Our target is the putative flagellar modification protein FlaG/FlmH from Helicobacter, possibly just one domain of it: MAKIFCFAGMDAINFIDLSEEEIFQVLAFRNHPEISRWMYDASPISLQRHLQFLENLKHSASSCYWLFKKEGQALGVGSITRRNFSHKSAHFGLYKNPNERRAGDGILQFLEHIAFDHLGLHSVVLEVMEENQRAIACYERNGFVRTGTLQEYVFVNQQYQDVFIYGKINPQHSPSCSRD

The starting minibinder has 67 residues: QKMSPKELARLYRRMLRLAKSGMPGNPELIEESKQYIAKLAKRRGLKLDYESFFNSDDDDDAAAAAQ

In silico complex, binder last:
């Protein structure tokens, strides 16, 4: 899966094909406080750890990451990870360029296009901290549903908070439609 | 097309700015990025004065340290 995808006026550049500048750009997004605060590990990622991660992706069968761009502008990062080829399931991850206000919907829709239309996955899931209301709103308006709660799973801002599990089933794979 | 020394210097200064913006208050991590960029410049044959290029607070688009 080393191709550049195009969808809805955007390009998705595989992390294994990033330019030198794009490698630094992705690291800057991931380490930005407005992004890292929503990660399970909020501490800054070193360049060496980032380069090691990119190298490991070249050999991963179950994980792929993309930098999303529109008209030359980086919108953010999206990922499909923990692919199960027997069950046709995976996890989504995404984080936006902190300077882009409404990039979340486009990135999510592009990930759905890759997952459902190119990879033929049946189901995808993601995890979101309960205080991340903008991300939750983005998922819900794009047809994701809350399927579970990890009670008091993280300790952030001097408080325990829940992590919600959201999921979506491939719209072309309705269980009721599969009866015949 | 091969980038000119000035174009390479501008690229590397953009990369340095990205590293500083993503890791404020982490001088060891920023120093790691400076050393990586210096290795890239050396492989491309670009001569950079380390102090004037990496430790200057005076950023501009032209990357004035490229000669």
């Amino acid at each position: 899966m080393a191709k550049i995808f195009c969808f809805a006026g955007m390009d998705a550049i595989n992390f294994i094909d990033l330019s030198e500048e794009e490698i630094f750009q992705v690291l800057a997004f991931r380490n930005h406080p407005e992004i890292s605060r929503w990660m399970y590990d909020a501490s800054p990622i070193s360049l060496q750890r980032h380069l090691q991660f990119l190298e490991n992706l070249k050999h991963s069968a179950s994980s792929c990451y993309w930098l999303f761009k529109k008209e030359g502008q980086a919108l953010g990062v999206g990922s499909i990870t923990r692919r199960n080829f027997s069950h046709k399931s995976a996890h989504f991850g995404l984080y936006k360029n902190p300077n882009e206000r409404r990039a979340g919907d486009g990135i999510l829709q592009f990930l759905e296009h890759i997952a459902f239309d190119h990879l033929g996955l049946h189901s995808v899931v993601l995890e979101v901290m309960e205080e991340n209301q903008r991300a939750i709103a983005c998922y819900e308006r794009n047809g994701f549903v809350r399927t579970g709660t990890l009670q008091e799973y993280v300790f952030v801002n001097q408080q325990y908070q829940d992590v919600f599990i959201y999921g979506k089933i491939n719209p072309q794979h309705s269980p009721s439609c599969s009866r015949d | 097309q091969k980038m000119s020394p000035k174009e390479l210097a501008r690229l590397y200064r953009r990369m340095l700015r990205l590293a500083k913006s993503g890791m404020p208050g982490n001088p060891e991590l920023i120093e790691e990025s400076k050393q990586y960029i210096a290795k890239l410049a050396k492989r491309r044959g670009l001569k950079l004065d380390y102090e004037s290029f990496f430790n200057s607070d005076d950023d501009d688009d032209a990357a004035a340290a490229a000669q």

Two binder helices meet the target around its F24. Nearby, the target offers acidic E20 and E21, nonpolar L27, A28, L47 and L51, and a loop carrying S46. Every structure and outcome here is computed, and none has been tested experimentally. Each step puts mutations into the baseline, the best binder so far.

We begin with E32D+Y36G+I37A. Binder E32 hydrogen-bonds to the backbone of target L47 and Q48, Y36 lies against F24, L47 and L51, and I37 touches F24. Relative to the baseline, this is predicted to bind far worse. No reliable pose emerges, plausibly because glycine and alanine strip away the cover over F24.

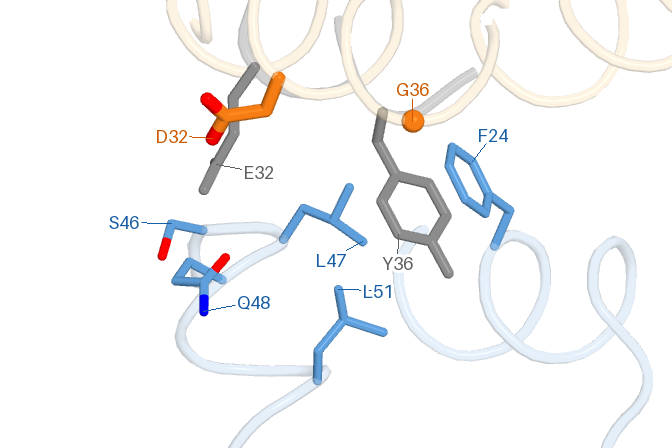
Y36G and E32D on the baseline pose near target F24, L47 and Q48, with old side chains gray, new ones orange and target residues blue. The close-ups each come from a single predicted structure, whose polar contacts are dashed; only those that persist from model to model count as bonds in the text.

Next is L11F+R14N+L29N. Binder L11 touches target E21, R14 forms a salt bridge with it, and L29 rests on S46. The predicted result is much looser binding. The placement becomes uncertain; asparagine cannot replace arginine's charge or reach, which may contribute.

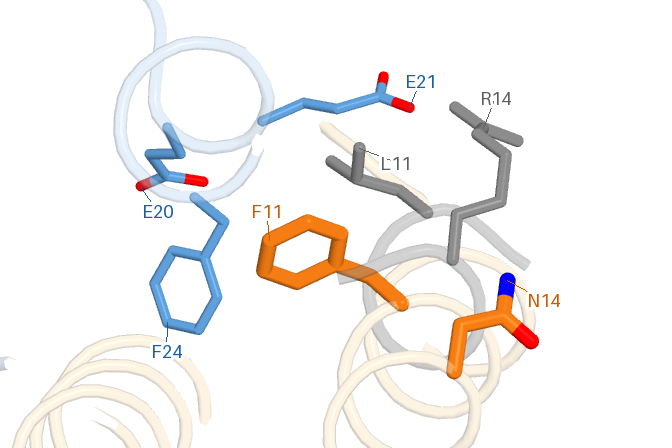
L11F and R14N on the baseline pose, near target E20, E21 and F24.

In M15L+N26I+L40M, binder M15 starts against target E20, E21 and F24, N26 grazes P44, and L40 meets E20. The model suggests far lower affinity. It finds no dependable pose, and the old contacts don't explain why such mild swaps at 15 and 40 would matter.

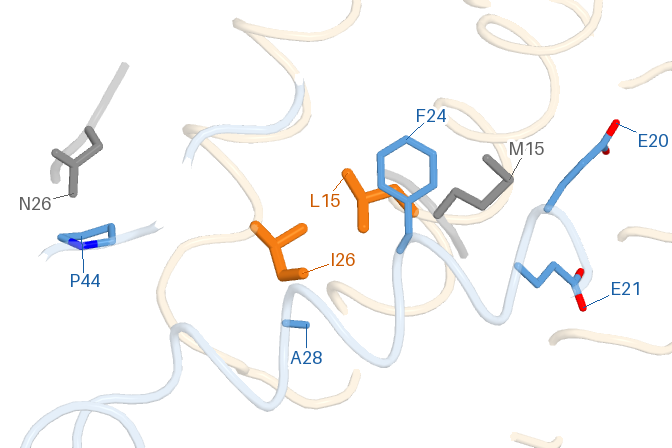
M15L and N26I near target E20, E21, F24 and P44.

L29E+Y36I+R44F changes the binder's contact with target S46, its tyrosine over F24, L47 and L51, and its salt bridge to E20. The predicted effect is strongly negative. The binder has no settled position, perhaps because isoleucine cannot span the patch the ring covers.

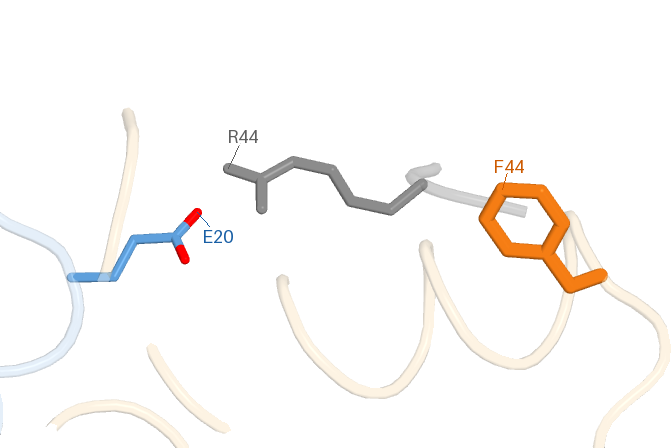
R44F on the baseline pose, beside target E20.

Now L18V+L40D+R44L. Binder L18 sits on target F24, Q25 and A28, while L40 and R44 both meet E20. The interface is expected to become much weaker. There is no trustworthy pose, but adding an acid near E20 while removing a positive charge could cause repulsion.

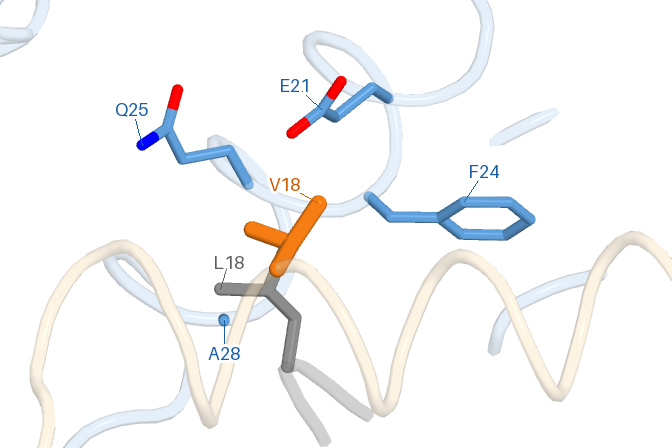
L18V near target F24, Q25 and A28.

L11N+E32Q+I37Y alters the binder residues touching target E21, the L47 and Q48 backbone, and F24, respectively. Grafting it onto the baseline greatly loosens the predicted grip. With the pose unresolved, we can only guess that tyrosine crowds the space isoleucine fills.

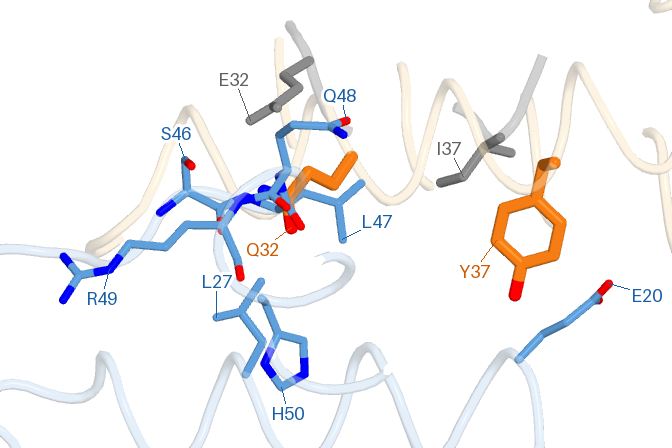
E32Q and I37Y on the baseline pose, near target E20, L47 and Q48.

R14H+S33F+R44N replaces the binder's arginines that pair with target E21 and E20, and a small serine next to F24. This is expected to bind far worse than the baseline. No convincing complex forms; lost charge pairing and a bulky ring beside F24 are both suspects.

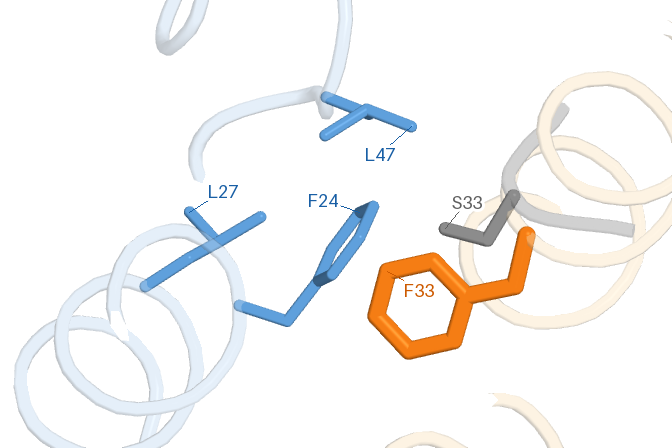
S33F near target F24, L27 and L47.

Consider L18E+E32R+L40P. Binder L18 covers target F24, Q25 and A28, E32 bonds to the backbone at L47 and Q48, and L40 touches E20. The calculation predicts much looser binding and gives no firm pose. Proline may break the second helix, and glutamate suits an aromatic neighbour poorly.

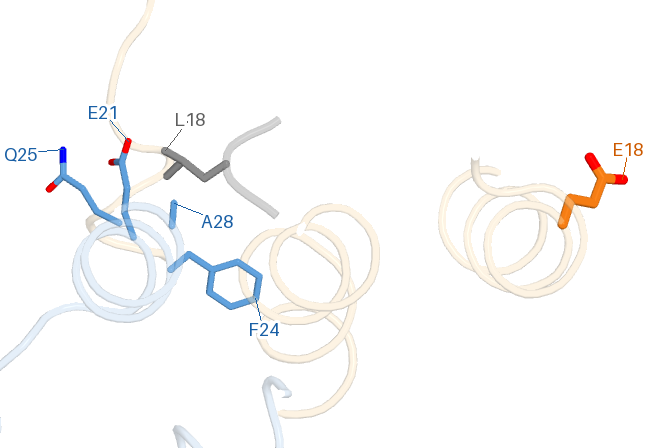
L18E on the baseline pose, near target F24, Q25 and A28.

E32N+L40V+R44V shortens the binder's link to that same target backbone and two side chains facing E20. The model suggests that this leaves affinity far lower than before. The pose is doubtful, possibly because valine both reaches less far and supports a helix less well.

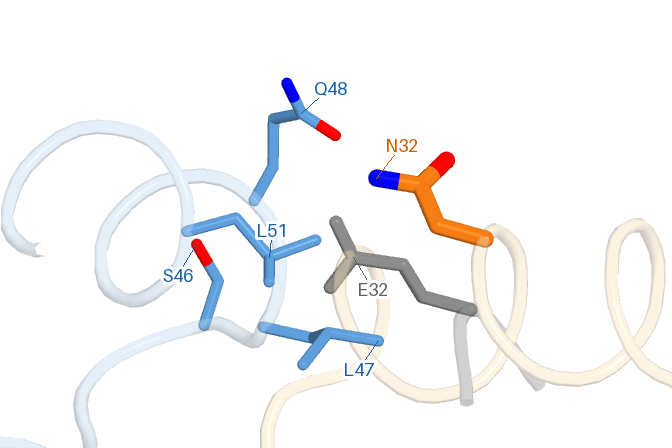
E32N on the baseline pose, near target S46, L47 and Q48.

In Y12R+R14M+L40G, binder Y12 initially brushes target E20, R14 pairs with E21, and L40 leans on E20. The computed effect is sharply negative. No pose stands out; glycine may loosen the helix, and methionine cannot form a salt bridge. The starting design remains our baseline.

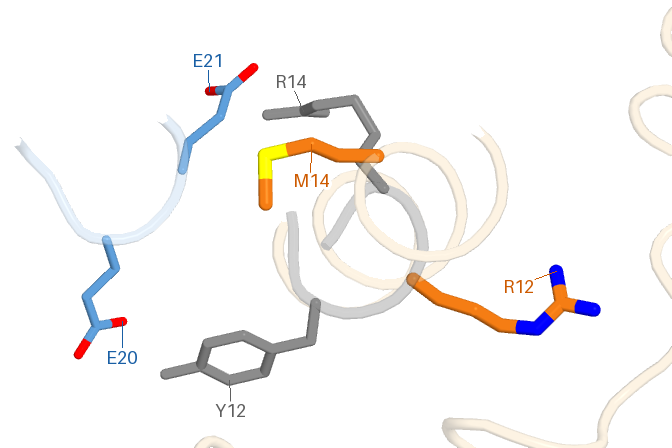
R14M and Y12R beside target E20 and E21.

Then comes M15I+G22A+L29E. Binder M15 contacts target E20, E21 and F24, G22 skims A28, N31 and H32, and L29 touches S46. The interface is predicted to become stronger, and this becomes the baseline.

I15 and E29 keep their predecessors' partners. A22 now nestles against target L27 and A28, and its backbone hydrogen-bonds to N31. Binder Y12 gains a hydrogen bond to E20, while L18 loses A28 and E32 loses L47. Alanine plausibly fills a gap and steadies the helix end, though no mutation is isolated. L29E also appears in the fourth step, so its companions evidently matter.

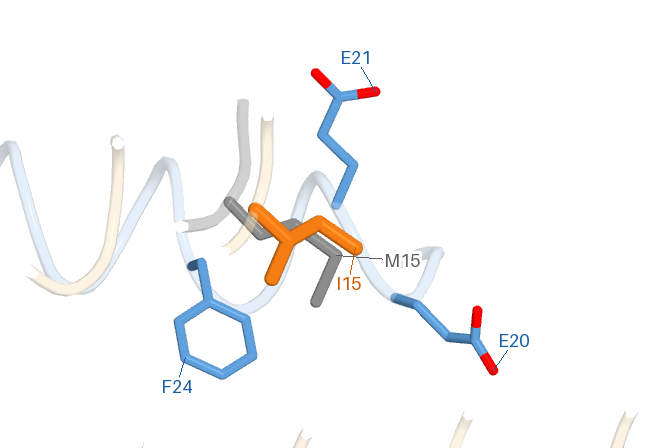
M15I against target E20, E21 and F24.

L11R+L18A+R44Y changes binder residues that touch target E21, cover F24 and Q25, and pair with E20, in that order. Adding it greatly loosens the modelled grip. The binder cannot be placed with confidence, perhaps because alanine leaves F24 exposed.

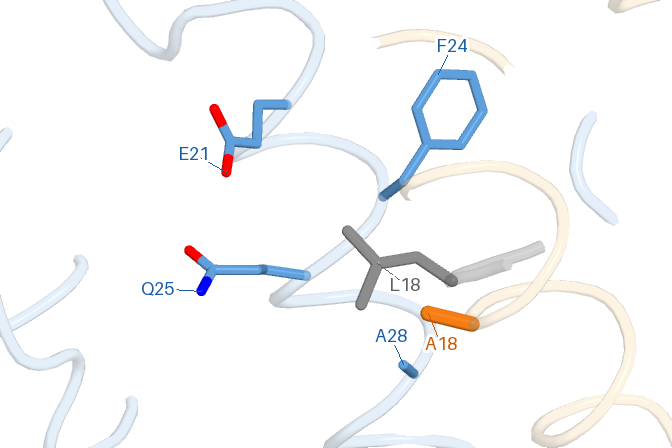
L18A near target E21, F24 and Q25.

Now K2P+S21E+M23F. Binder K2 has no lasting target contact, S21 grazes target A28, and M23, in a loop, only brushes L27 and L47. Relative to the baseline, this is predicted to bind better, and we carry all three forward.

F23 lies against target L27, S46 and L47, and binder E29 gains a hydrogen bond to the L47 backbone. Binder P2 and E21 add no new contact. The ring filling a nonpolar patch is the likeliest explanation, although it is never tested alone.

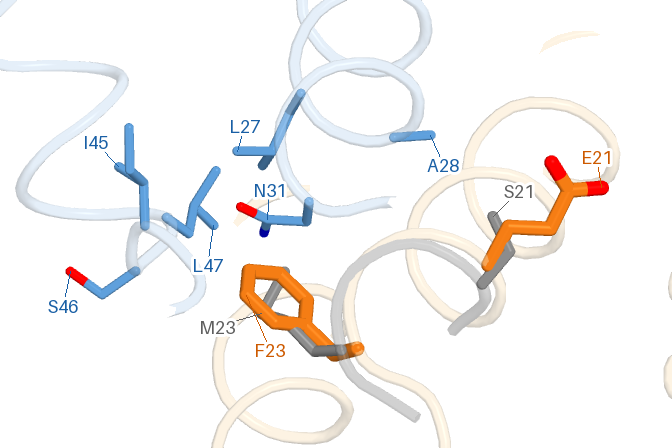
M23F and S21E near target L27, A28, S46 and L47.

In E29D+S33A+R44I, binder E29 starts on target S46 and bonded to the L47 backbone, S33 now lightly touches F24 and L47, and R44 pairs with E20. The prediction is looser binding, so the baseline stays.

D29 only grazes S46 and loses the backbone bond, A33 changes little, and I44 has no steady partner. Binder Y12 leaves E20, while Y36 bonds to it and E32 regains L47. Aspartate may simply be too short at 29.

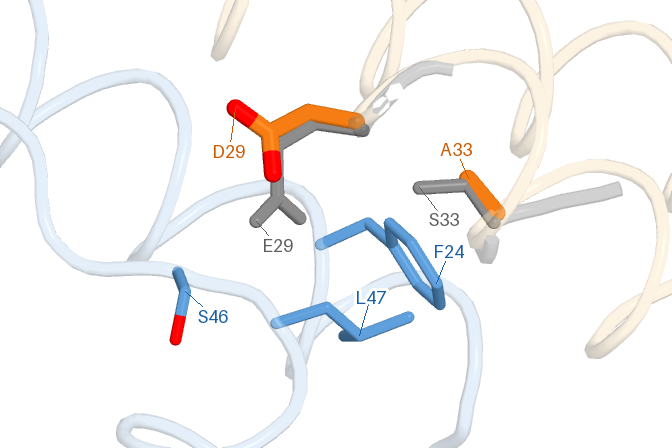
E29D and S33A near target F24, S46 and L47.

E21A+N26D+R44N changes the binder's own E21, which skims target A28, N26, which now has no steady contact, and the arginine paired with target E20. The modelled affinity stays about where it was, and we keep the baseline.

A21 still skims A28, D26 and N44 hold nothing steadily, and Y12 again releases E20. These links to E20 therefore seem dispensable here, which points toward position 29 in the previous step.

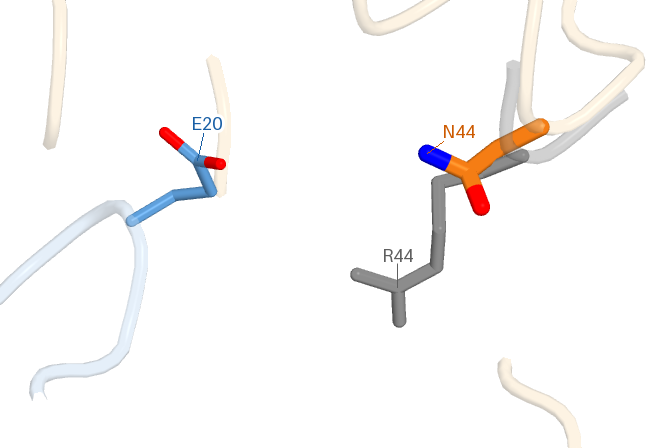
R44N beside target E20.

L11V+R14L+A19Q alters the binder's L11 and R14, both at target E21, and A19, which lies against F24. The predicted effect is strongly negative. No credible pose remains; the salt bridge is forfeited, and glutamine may not fit where alanine does.

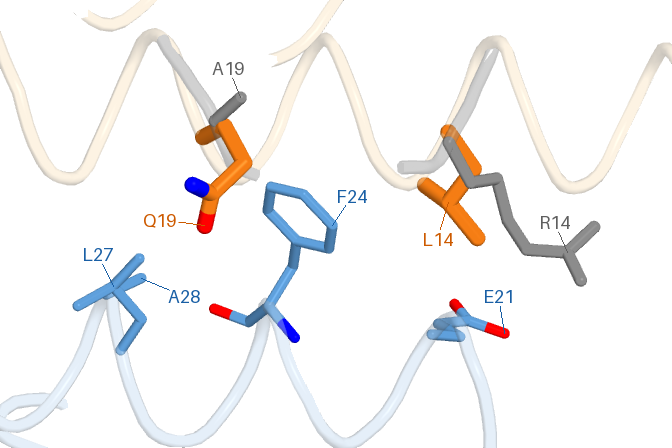
A19Q and R14L on the baseline pose, near target E21 and F24.

The best design overall combines M15I+G22A+L29E with K2P+S21E+M23F. It has a confidently modelled interface and is predicted to bind better than the start: QPMSPKELARLYRRILRLAKEAFPGNPEEIEESKQYIAKLAKRRGLKLDYESFFNSDDDDDAAAAAQ

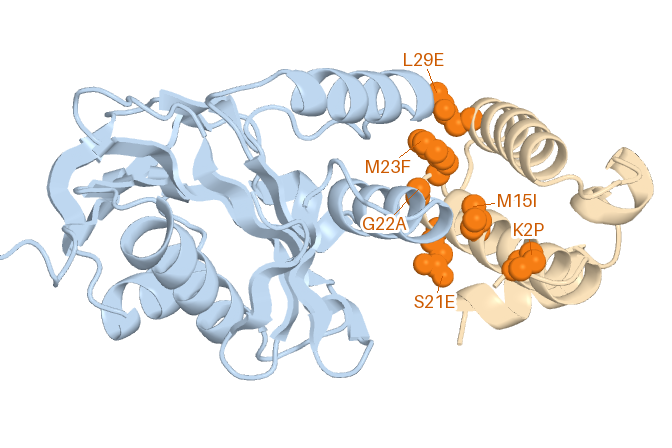
The whole final complex, with the target pale blue, the binder pale orange and side chains that differ from the start as orange spheres.

So what does this target want? Since mutations always come in groups, each preference is an inference. The predictions favor nonpolar cover around target F24, from binder I15, L18, a small A19 and an aromatic Y36 that also reaches L47 and L51. They favor alanine at 22 against target L27 and A28, phenylalanine at 23 against L27 and L47, and a glutamate at 29 long enough to reach the L47 backbone.

At the acidic edge, they favor binder L11 and R14 facing target E21, and L40 facing E20. The bonds from binder Y12 and R44 to E20 appear more negotiable. The predictions argue against shrinking the cover over F24, crowding it with larger residues, giving up R14, or placing an acid, glycine or proline at 40.